The binder covers two stretches of its target, an HTH cro/C1-type domain-containing protein from Lactobacillus: the partly hydrophobic face of a helix near the N-terminus, and the highly charged C-terminal end. It is an antibody Fv, with VH and VL each numbered sequentially. All structures and outcomes here are predictions from a structural model, and none has been checked by experiment.

Target: MEINPYNEIKAWMVLNNVKQKDFAKSLGISTNFLNRKLNRRNTDFTLSEARKLTQDYGFPMRYFFENKVPLKERKEKA

Starting Fv: VH: QVQLVQSGAEVKKPGASVKVSCETSGYTLIDYAISWVRQAPGHGLEWMGWIIPKTGKINYAQKLQGRVTMTTDTSTSTAYMELRSLRSDDTAVYYCARIFYYNLYAPYWGQGTLVTVSS VL: DIQMTQSPSSVSASVGDRVTITCRASQGIDDWLAWFQHKPGKAPKLLIYAASSLASGVPSRFSGSGSGTDFTLTISSLQPEDFATYYCQQTDELPLTFGQGTRLEIK

Folding the sequences together gives this model.
């Protein structure tokens, strides 16, 4: 069983130049603790935290649930 | 088939501007960010910035802030990069690249546009 | 800004050799590291993304490894068409940055 970091959220953050410290401030936690949640290192986001981040920043809530797909390039329709 | 086709080579004098086009096909332009990268002769690759067509959000490399403008025209599926107040050290090959959503890697690149700035 | 430092700056090798190129990030970037091959007159070609994932259509002789700050690109059996300059790129934080490049020459 593999636990993957929240790569879609991390990509969204870079694309929008949103730093991990900004997410940490929104949740009232340390940047270190946020980094562990983003990488799913012995912790995760609560549903309340997930809702707050999606409300504050506007990325899709599904990014918290669909983060198990390989990091390979996805096929595109020809 | 995803394809990025750039405009042709340009020769410019110092102080002029250049606008490089990147016509995309095989995908919907609004769905992916377009990155611009350049390489001066004898140097490595340099990221210039990107534009996210869906939101209109743009990030420029700090050293180019104030001299560069990136835009898109979704009706023609074309991205543009304009660099103003050209200097001789802006001589480079300029590339557009499509950013893939996961891990932000770039599998698709334009063929490159040589811009030569000489007096 | 995250500085990416490649080593060596250049290497000469023979067809069939195993070649290893390294890339070091100035801070942890997890596995958000890509490798590109760049030949004169051509667009850069993506070889590896996410530190170790082989890009579509890239020969299996190319492999990547590492996480955090230290990364390696390996070509297991060098071919004549592998003459190029190789770049690592971090995608963890803006501005996106490339290593300075490693020039691979075939003896």
């Amino acid at each position: 069983m593999e636990i993957n970091p929240y790569n879609e959220i991390k990509a969204w953050m870079v694309l929008n130049n949103v730093k991990q410290k900004d997410f940490a401030k929104s949740l009232g936690i340390s940047t270190n603790f946020l980094n562990r949640k983003l990488n799913r290192r012995n912790t995760d986001f609560t549903l309340s935290e997930a809702r707050k981040l999606t409300q504050d920043y506007g990325f899709p809530m599904r990014y918290f649930f669909e983060n198990k797909v390989p990091l390979k390039e996805r096929k595109e329709k020809a | 088939q995803v394809q990025l086709v750039q405009s042709g080579a340009e020769v410019k004098k110092p102080g002029a501007s250049v606008k490089v086009s990147c016509e995309t096909s095989g995908y919907t332009l609004i769905d992916y960010a377009i990155s611009w990268v350049r390489q001066a002769p004898g140097h490595g690759l340099e990221w210039m910035g990107w534009i996210i067509p869906k939101t209109g959000k743009i990030n420029y490399a700090q050293k180019l802030q104030g001299r560069v403008t990136m835009t898109t025209d979704t009706s023609t599926s074309t991205a543009y990069m304009e660099l103003r107040s050209l200097r001789s050290d802006d001589t480079a090959v300029y590339y557009c690249a499509r950013i893939f959503y996961y891990n932000l890697y770039a599998p698709y690149w334009g063929q490159g546009t040589l811009v030569t700035v000489s007096s | 800004d995250i500085q990416m430092t490649q080593s060596p700056s250049s290497v000469s090798a023979s067809v069939g050799d195993r070649v290893t190129i390294t890339c070091r990030a100035s801070q942890g970037i997890d596995d958000w590291l890509a490798w590109f091959q760049h030949k004169p007159g051509k667009a850069p070609k993506l070889l590896i993304y996410a530190a170790s994932s082989l890009a579509s259509g890239v020969p299996s002789r190319f492999s990547g490894s590492g996480s955090g700050t230290d990364f390696t690109l390996t070509i297991s059996s060098l071919q004549p068409e592998d003459f190029a300059t190789y770049y690592c790129q971090q995608t963890d934080e803006l501005p996106l940055t490339f290593g300075q490049g490693t020039r691979l020459e075939i003896k």

At the start, VH W50, I52, Y101 and L104 and VL L94 gather around target V14 and L15. VL D30 forms a salt bridge with target K10, and VH R98 forms another with target E76. Each variant is built on the parent sequence, meaning the best design so far.

## VH N103S

VH N103S is probably a better binder. This CDR-H3 asparagine only grazes target N7, and the serine only grazes target E73. The clearer change is next door, where VH Y102 now packs against E73 and hydrogen-bonds to it through its backbone. The substitution may let the loop settle differently. It is carried forward.

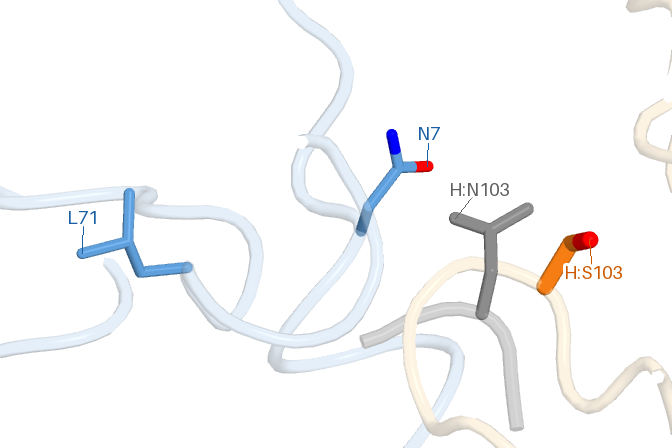
VH N103S near target N7 and L71, with the old side chain in gray, the new one in orange and target residues in blue. Here and below, any dashes link polar atoms that lie close in one sampled model; the description keeps to bonds found in a majority of the models.

## VL L94F

The predicted effect of VL L94F on affinity is strongly detrimental. In CDR-L3, the leucine lies against target V14 and N17 and makes a backbone hydrogen bond to target K19. With phenylalanine, the model cannot place the binder reliably. A rigid ring may be too big for this spot, so leucine stays.

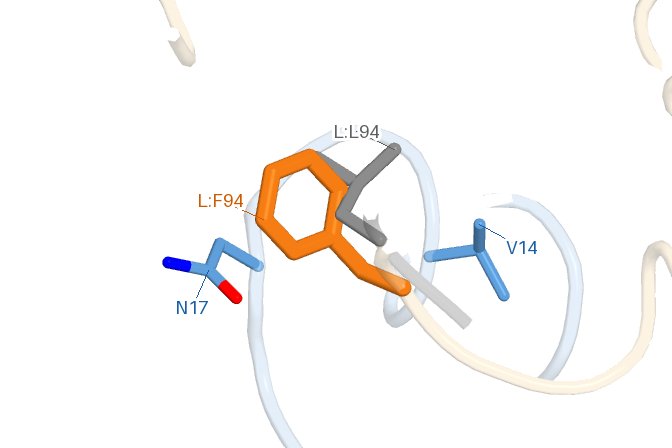
VL L94F with target V14 and N17.

## VH F100S

With VH F100S, modelled binding deteriorates relative to the parent sequence. The CDR-H3 phenylalanine rests against target E73 and K77. Serine hydrogen-bonds to E73 instead, while VH Y102 loses its hold on that residue and turns to target N7 and K68. Charged side chains have nonpolar stems, and covering those may be worth more than an exposed hydrogen bond. The mutation is dropped.

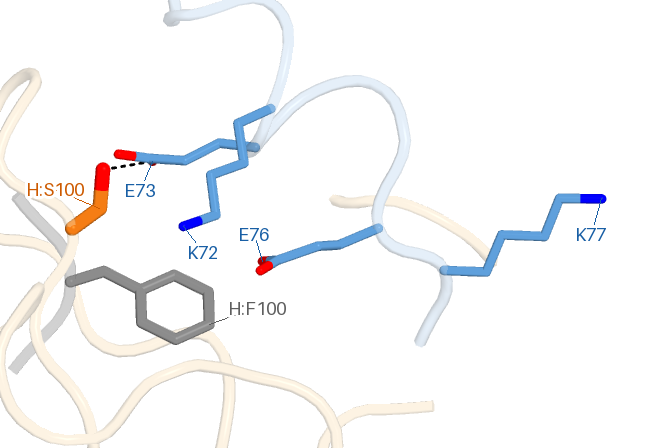
VH F100S with target K72, E73, E76 and K77.

## VH Y27Q and VL E93D

Should the binder carry VH Y27Q and VL E93D, its affinity is expected to fall sharply. VH Y27, in CDR-H1, has no consistent target contact, while VL E93, in CDR-L3, leans on target K19. The variant has no dependable pose, and the effects of losing the ring and shortening the acid cannot be separated. Neither mutation is kept.

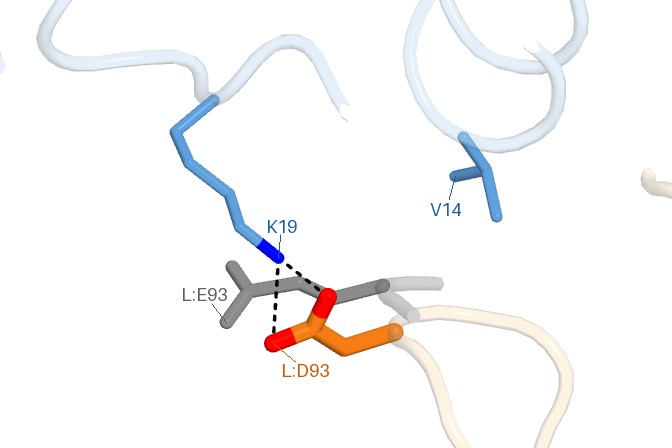
VL E93D with target V14 and K19.

## VH N59D and VH F100L

VH N59D with VH F100L is probably a much worse binder. N59, in CDR-H2, brushes target L15 and N17, and F100 covers target E73 and K77. The model finds no trustworthy pose for the pair, so contacts cannot show which mutation is responsible. Both are discarded.

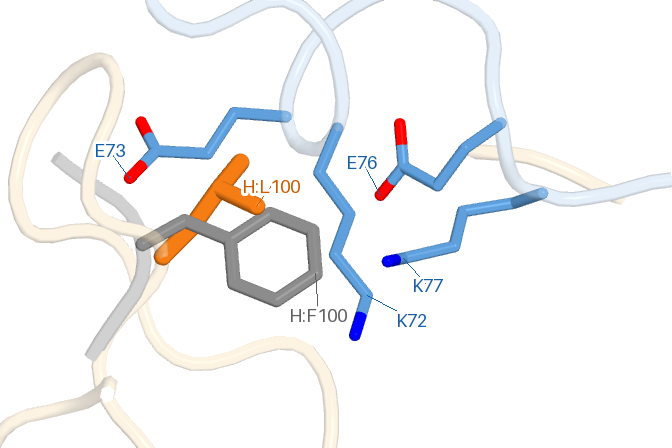
VH F100L with target K72, E73, E76 and K77, the variant laid onto the earlier design's pose.

## VH F100L

No real effect on affinity is expected from VH F100L alone. Leucine packs against target K75 and E76 instead of E73 and K77, and VH Y102 loses its packing on E73 but keeps the hydrogen bond. Together with the serine result, this suggests that position 100 needs hydrophobic bulk, aromatic or not. It also implicates VH N59D, alone or in combination, in the previous loss, perhaps because it puts a charge beside target L15. The parent sequence is unchanged.

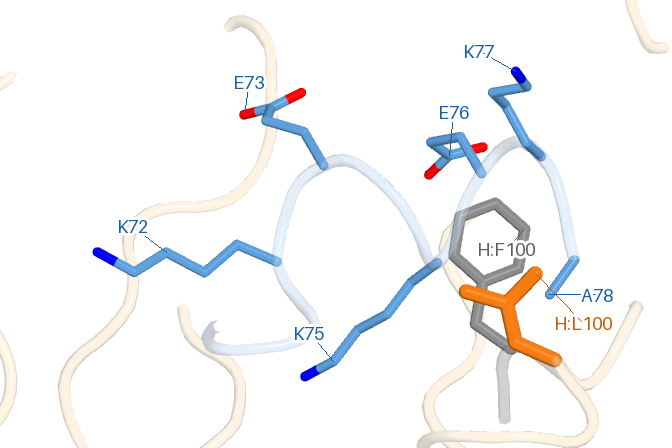
VH F100L with target K72, E73, K75, E76, K77 and A78.

## VL D30Y

With VL D30Y, predicted binding deteriorates severely. This CDR-L1 aspartate pairs with target K10 and hydrogen-bonds to target N35 and N39. Tyrosine removes the charge and puts a large ring into that polar cluster, and no reliable pose emerges. Aspartate stays.

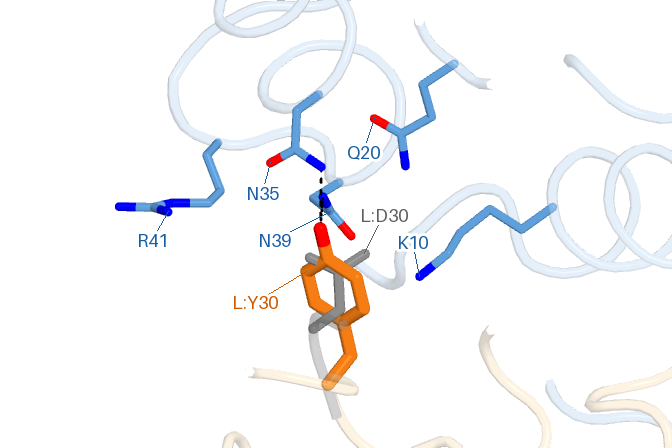
VL D30Y with target K10, Q20, N35, N39 and R41.

## VH Y108F

If the binder carries VH Y108F, its affinity is expected to fall. In the parent sequence, this CDR-H3 tyrosine has no lasting target contact, whereas phenylalanine packs against target E76, K77 and A78. Meanwhile, VH Y102 leaves target E73 for N7 and K68, and VL E93 leaves target K19. The new packing at the target's tip apparently does not repay those losses, and the mutation is dropped.

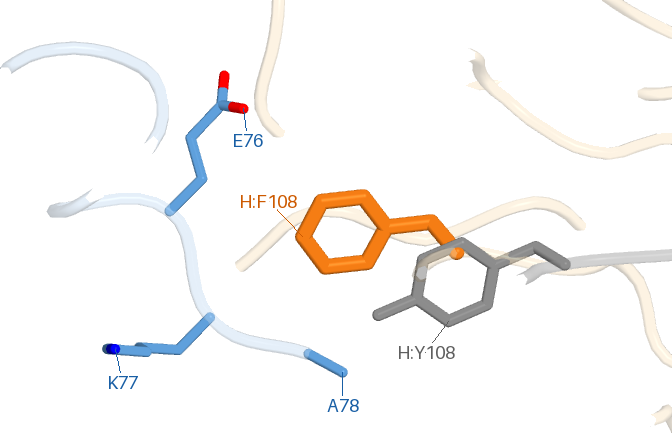
VH Y108F with target E76, K77 and A78.

## VH Y27V

VH Y27V is probably a far weaker binder. The tyrosine has no regular target contact and valine only skims target E76, yet the pose moves. VH D31 gains a salt bridge to target R62, but VH Y102 releases target E73 and VL D30 loses its hydrogen bond to target N35. Both variants lacking Y27 fare badly, so its ring may support the shape of CDR-H1. Tyrosine stays.

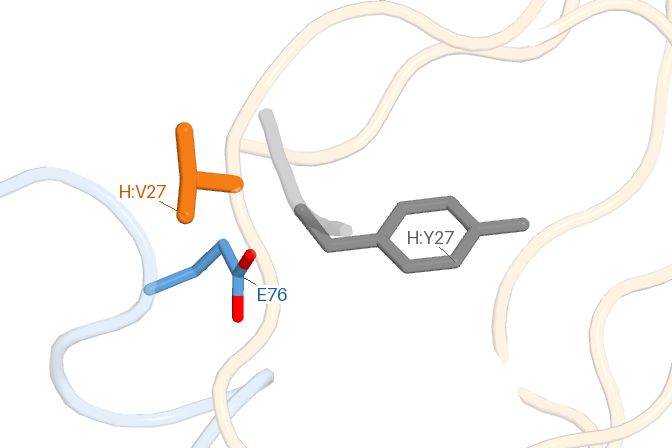
VH Y27V with target E76, the old binder laid onto the new pose.

## VH A33V

The predicted effect of VH A33V on affinity is beneficial. This CDR-H1 alanine has no steady hold on the target, while valine just reaches target L15. Two extra methyl groups plausibly fill a little space at the hydrophobic patch, though the contact is light. The mutation joins the parent sequence.

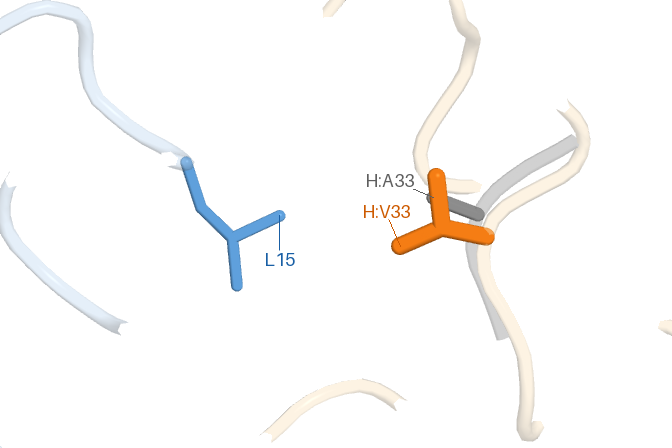
VH A33V with target L15.

## VL D30S

With VL D30S, computed binding deteriorates sharply. Serine still hydrogen-bonds to target K10, but the salt bridge and the bonds to target N35 and N39 disappear. A new salt bridge from VL E93 to target K19 does not compensate. Since both a small and a large neutral replacement lose heavily, the carboxylate itself seems to matter, and it is retained.

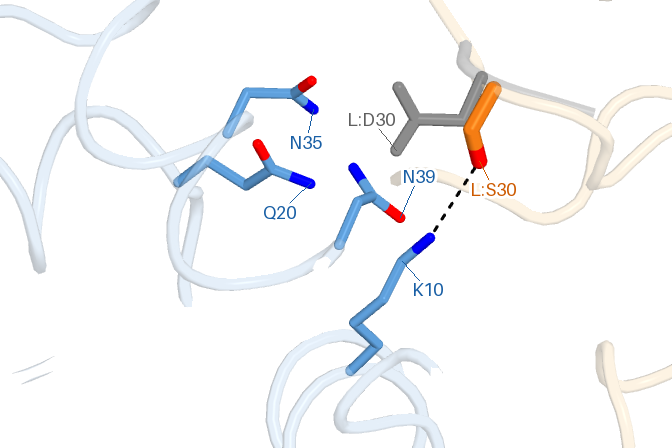
VL D30S with target K10, Q20, N35 and N39.

## VH S103L

Should the binder carry VH S103L, its affinity is expected to hold steady. Neither residue keeps a contact with the target. VH Y102 gains a hydrogen bond to target N7 and packing on target V69, to no net benefit. Position 103 evidently has room for a larger side chain, but serine stays for now.

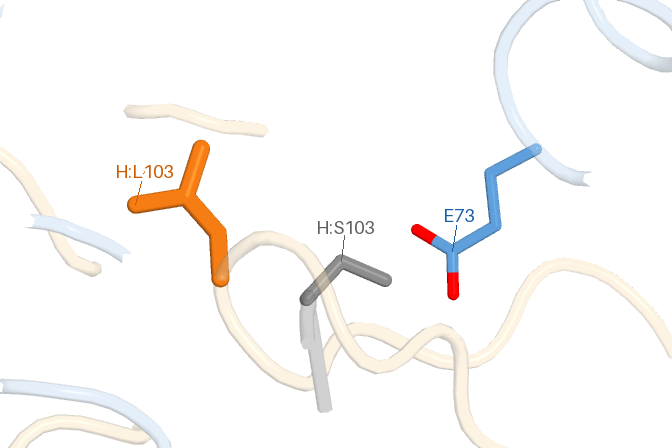
VH S103L with target E73.

## VH S103Y and VL D92N

VH S103Y with VL D92N is probably a better binder. The tyrosine lightly touches target N7, where serine had no steady contact, and VH Y102 gains packing on target V69. In CDR-L3, asparagine keeps the aspartate's glancing contacts with target V14 and Q20 and adds one with K10. These small changes do not clearly explain the gain, and neither mutation can be credited alone. Both are carried forward.

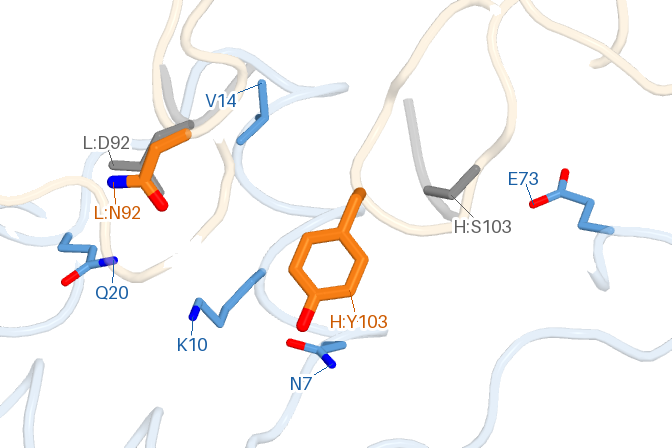
VL D92N and VH S103Y with target N7, K10, V14, Q20 and E73.

## VH Y103T and VL Y49H

Little effect on affinity is expected from VH Y103T with VL Y49H. Threonine gives up the faint contact with target N7, and the VL framework residue at 49 brushes target K77 instead of K75. Both positions look peripheral, and the parent sequence stands.

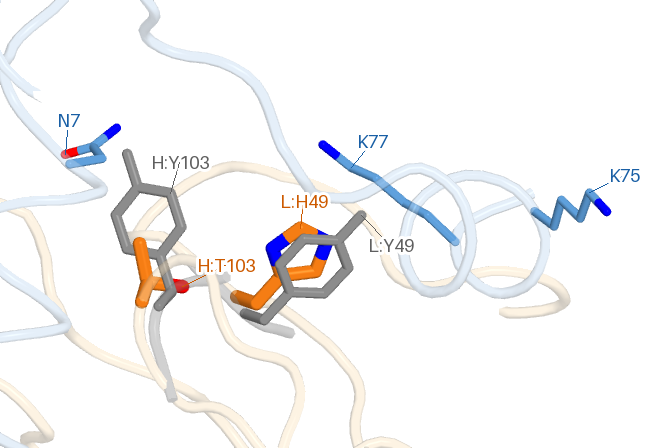
VL Y49H and VH Y103T with target N7, K75 and K77.

## VH L104S

With VH L104S, modelled binding holds steady. The CDR-H3 leucine packs against target A11, V14 and L15, while serine barely reaches V14. The pose shifts, VL W32 trades target N7 for V14, and VH Y102 leaves target V69. The tryptophan may partly cover for the leucine, but the contacts do not fully explain this tolerance. Leucine stays.

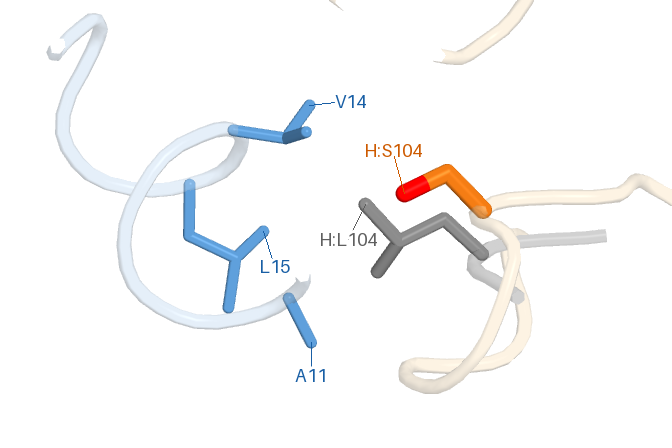
VH L104S with target A11, V14 and L15.

## VH Y102F and VL Y49E

If the binder carries VH Y102F and VL Y49E, its affinity is expected to stay about level. VH Y102 packs on target V69 and has a backbone hydrogen bond to target E73. In a shifted pose, phenylalanine lacks that bond and packs against target N7, E8 and V69. VL 49 goes from grazing target K75 to packing on K72, which VH F100 and the backbone of VL L54 also engage. Gains and losses seem to cancel, and neither mutation is kept.

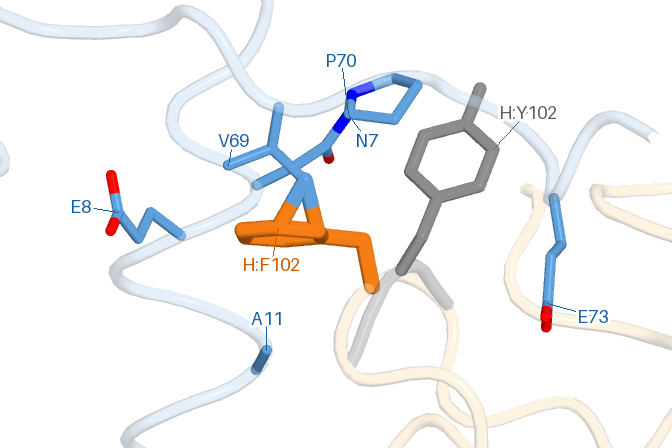
VH Y102F with target N7, E8, A11, V69, P70 and E73.

## What the target wants

The best design carries VH A33V, VH N103Y and VL D92N. It has a confidently modelled interface and is predicted to bind far better than the starting Fv.

Final Fv: VH: QVQLVQSGAEVKKPGASVKVSCETSGYTLIDYVISWVRQAPGHGLEWMGWIIPKTGKINYAQKLQGRVTMTTDTSTSTAYMELRSLRSDDTAVYYCARIFYYYLYAPYWGQGTLVTVSS VL: DIQMTQSPSSVSASVGDRVTITCRASQGIDDWLAWFQHKPGKAPKLLIYAASSLASGVPSRFSGSGSGTDFTLTISSLQPEDFATYYCQQTNELPLTFGQGTRLEIK

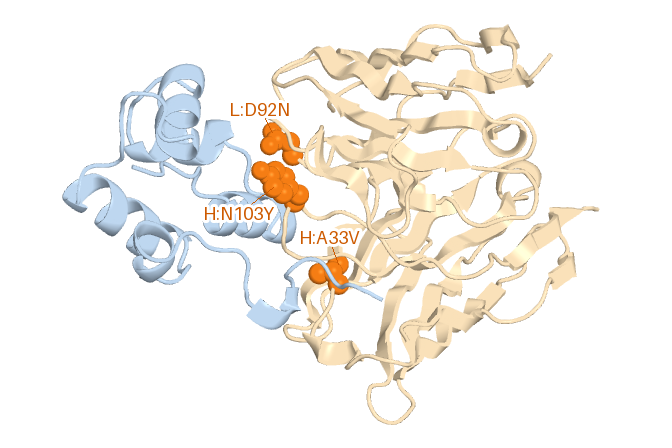
The whole final complex, with the target in pale blue, the binder in pale orange and side chains that differ from the start as orange spheres.

The predictions favor hydrophobic cover for target A11, V14 and L15, supplied by VH W50, I52, Y101 and L104 and VL W32 and L94. Valine at VH 33 helps at the edge of this patch, although VH 104 tolerates serine. They also favor aspartate at VL 30, facing target K10, N35 and N39.

At the target's C-terminal end, VH D31 pairs with K72, VH R98 pairs with E76, and the backbones of VH Y101 and Y102 bond to E73. Losing the Y102 bond accompanies several declines, though one shifted pose does without it. VH 100 prefers a sizeable hydrophobic residue, while VH 103 accepts varied side chains.

The predictions argue against phenylalanine at VL 94 or VH 108, serine at VH 100, neutral replacements for VL D30 and, less certainly, aspartate at VH 59. They also favor keeping tyrosine at VH 27, even though it has no steady contact with the target.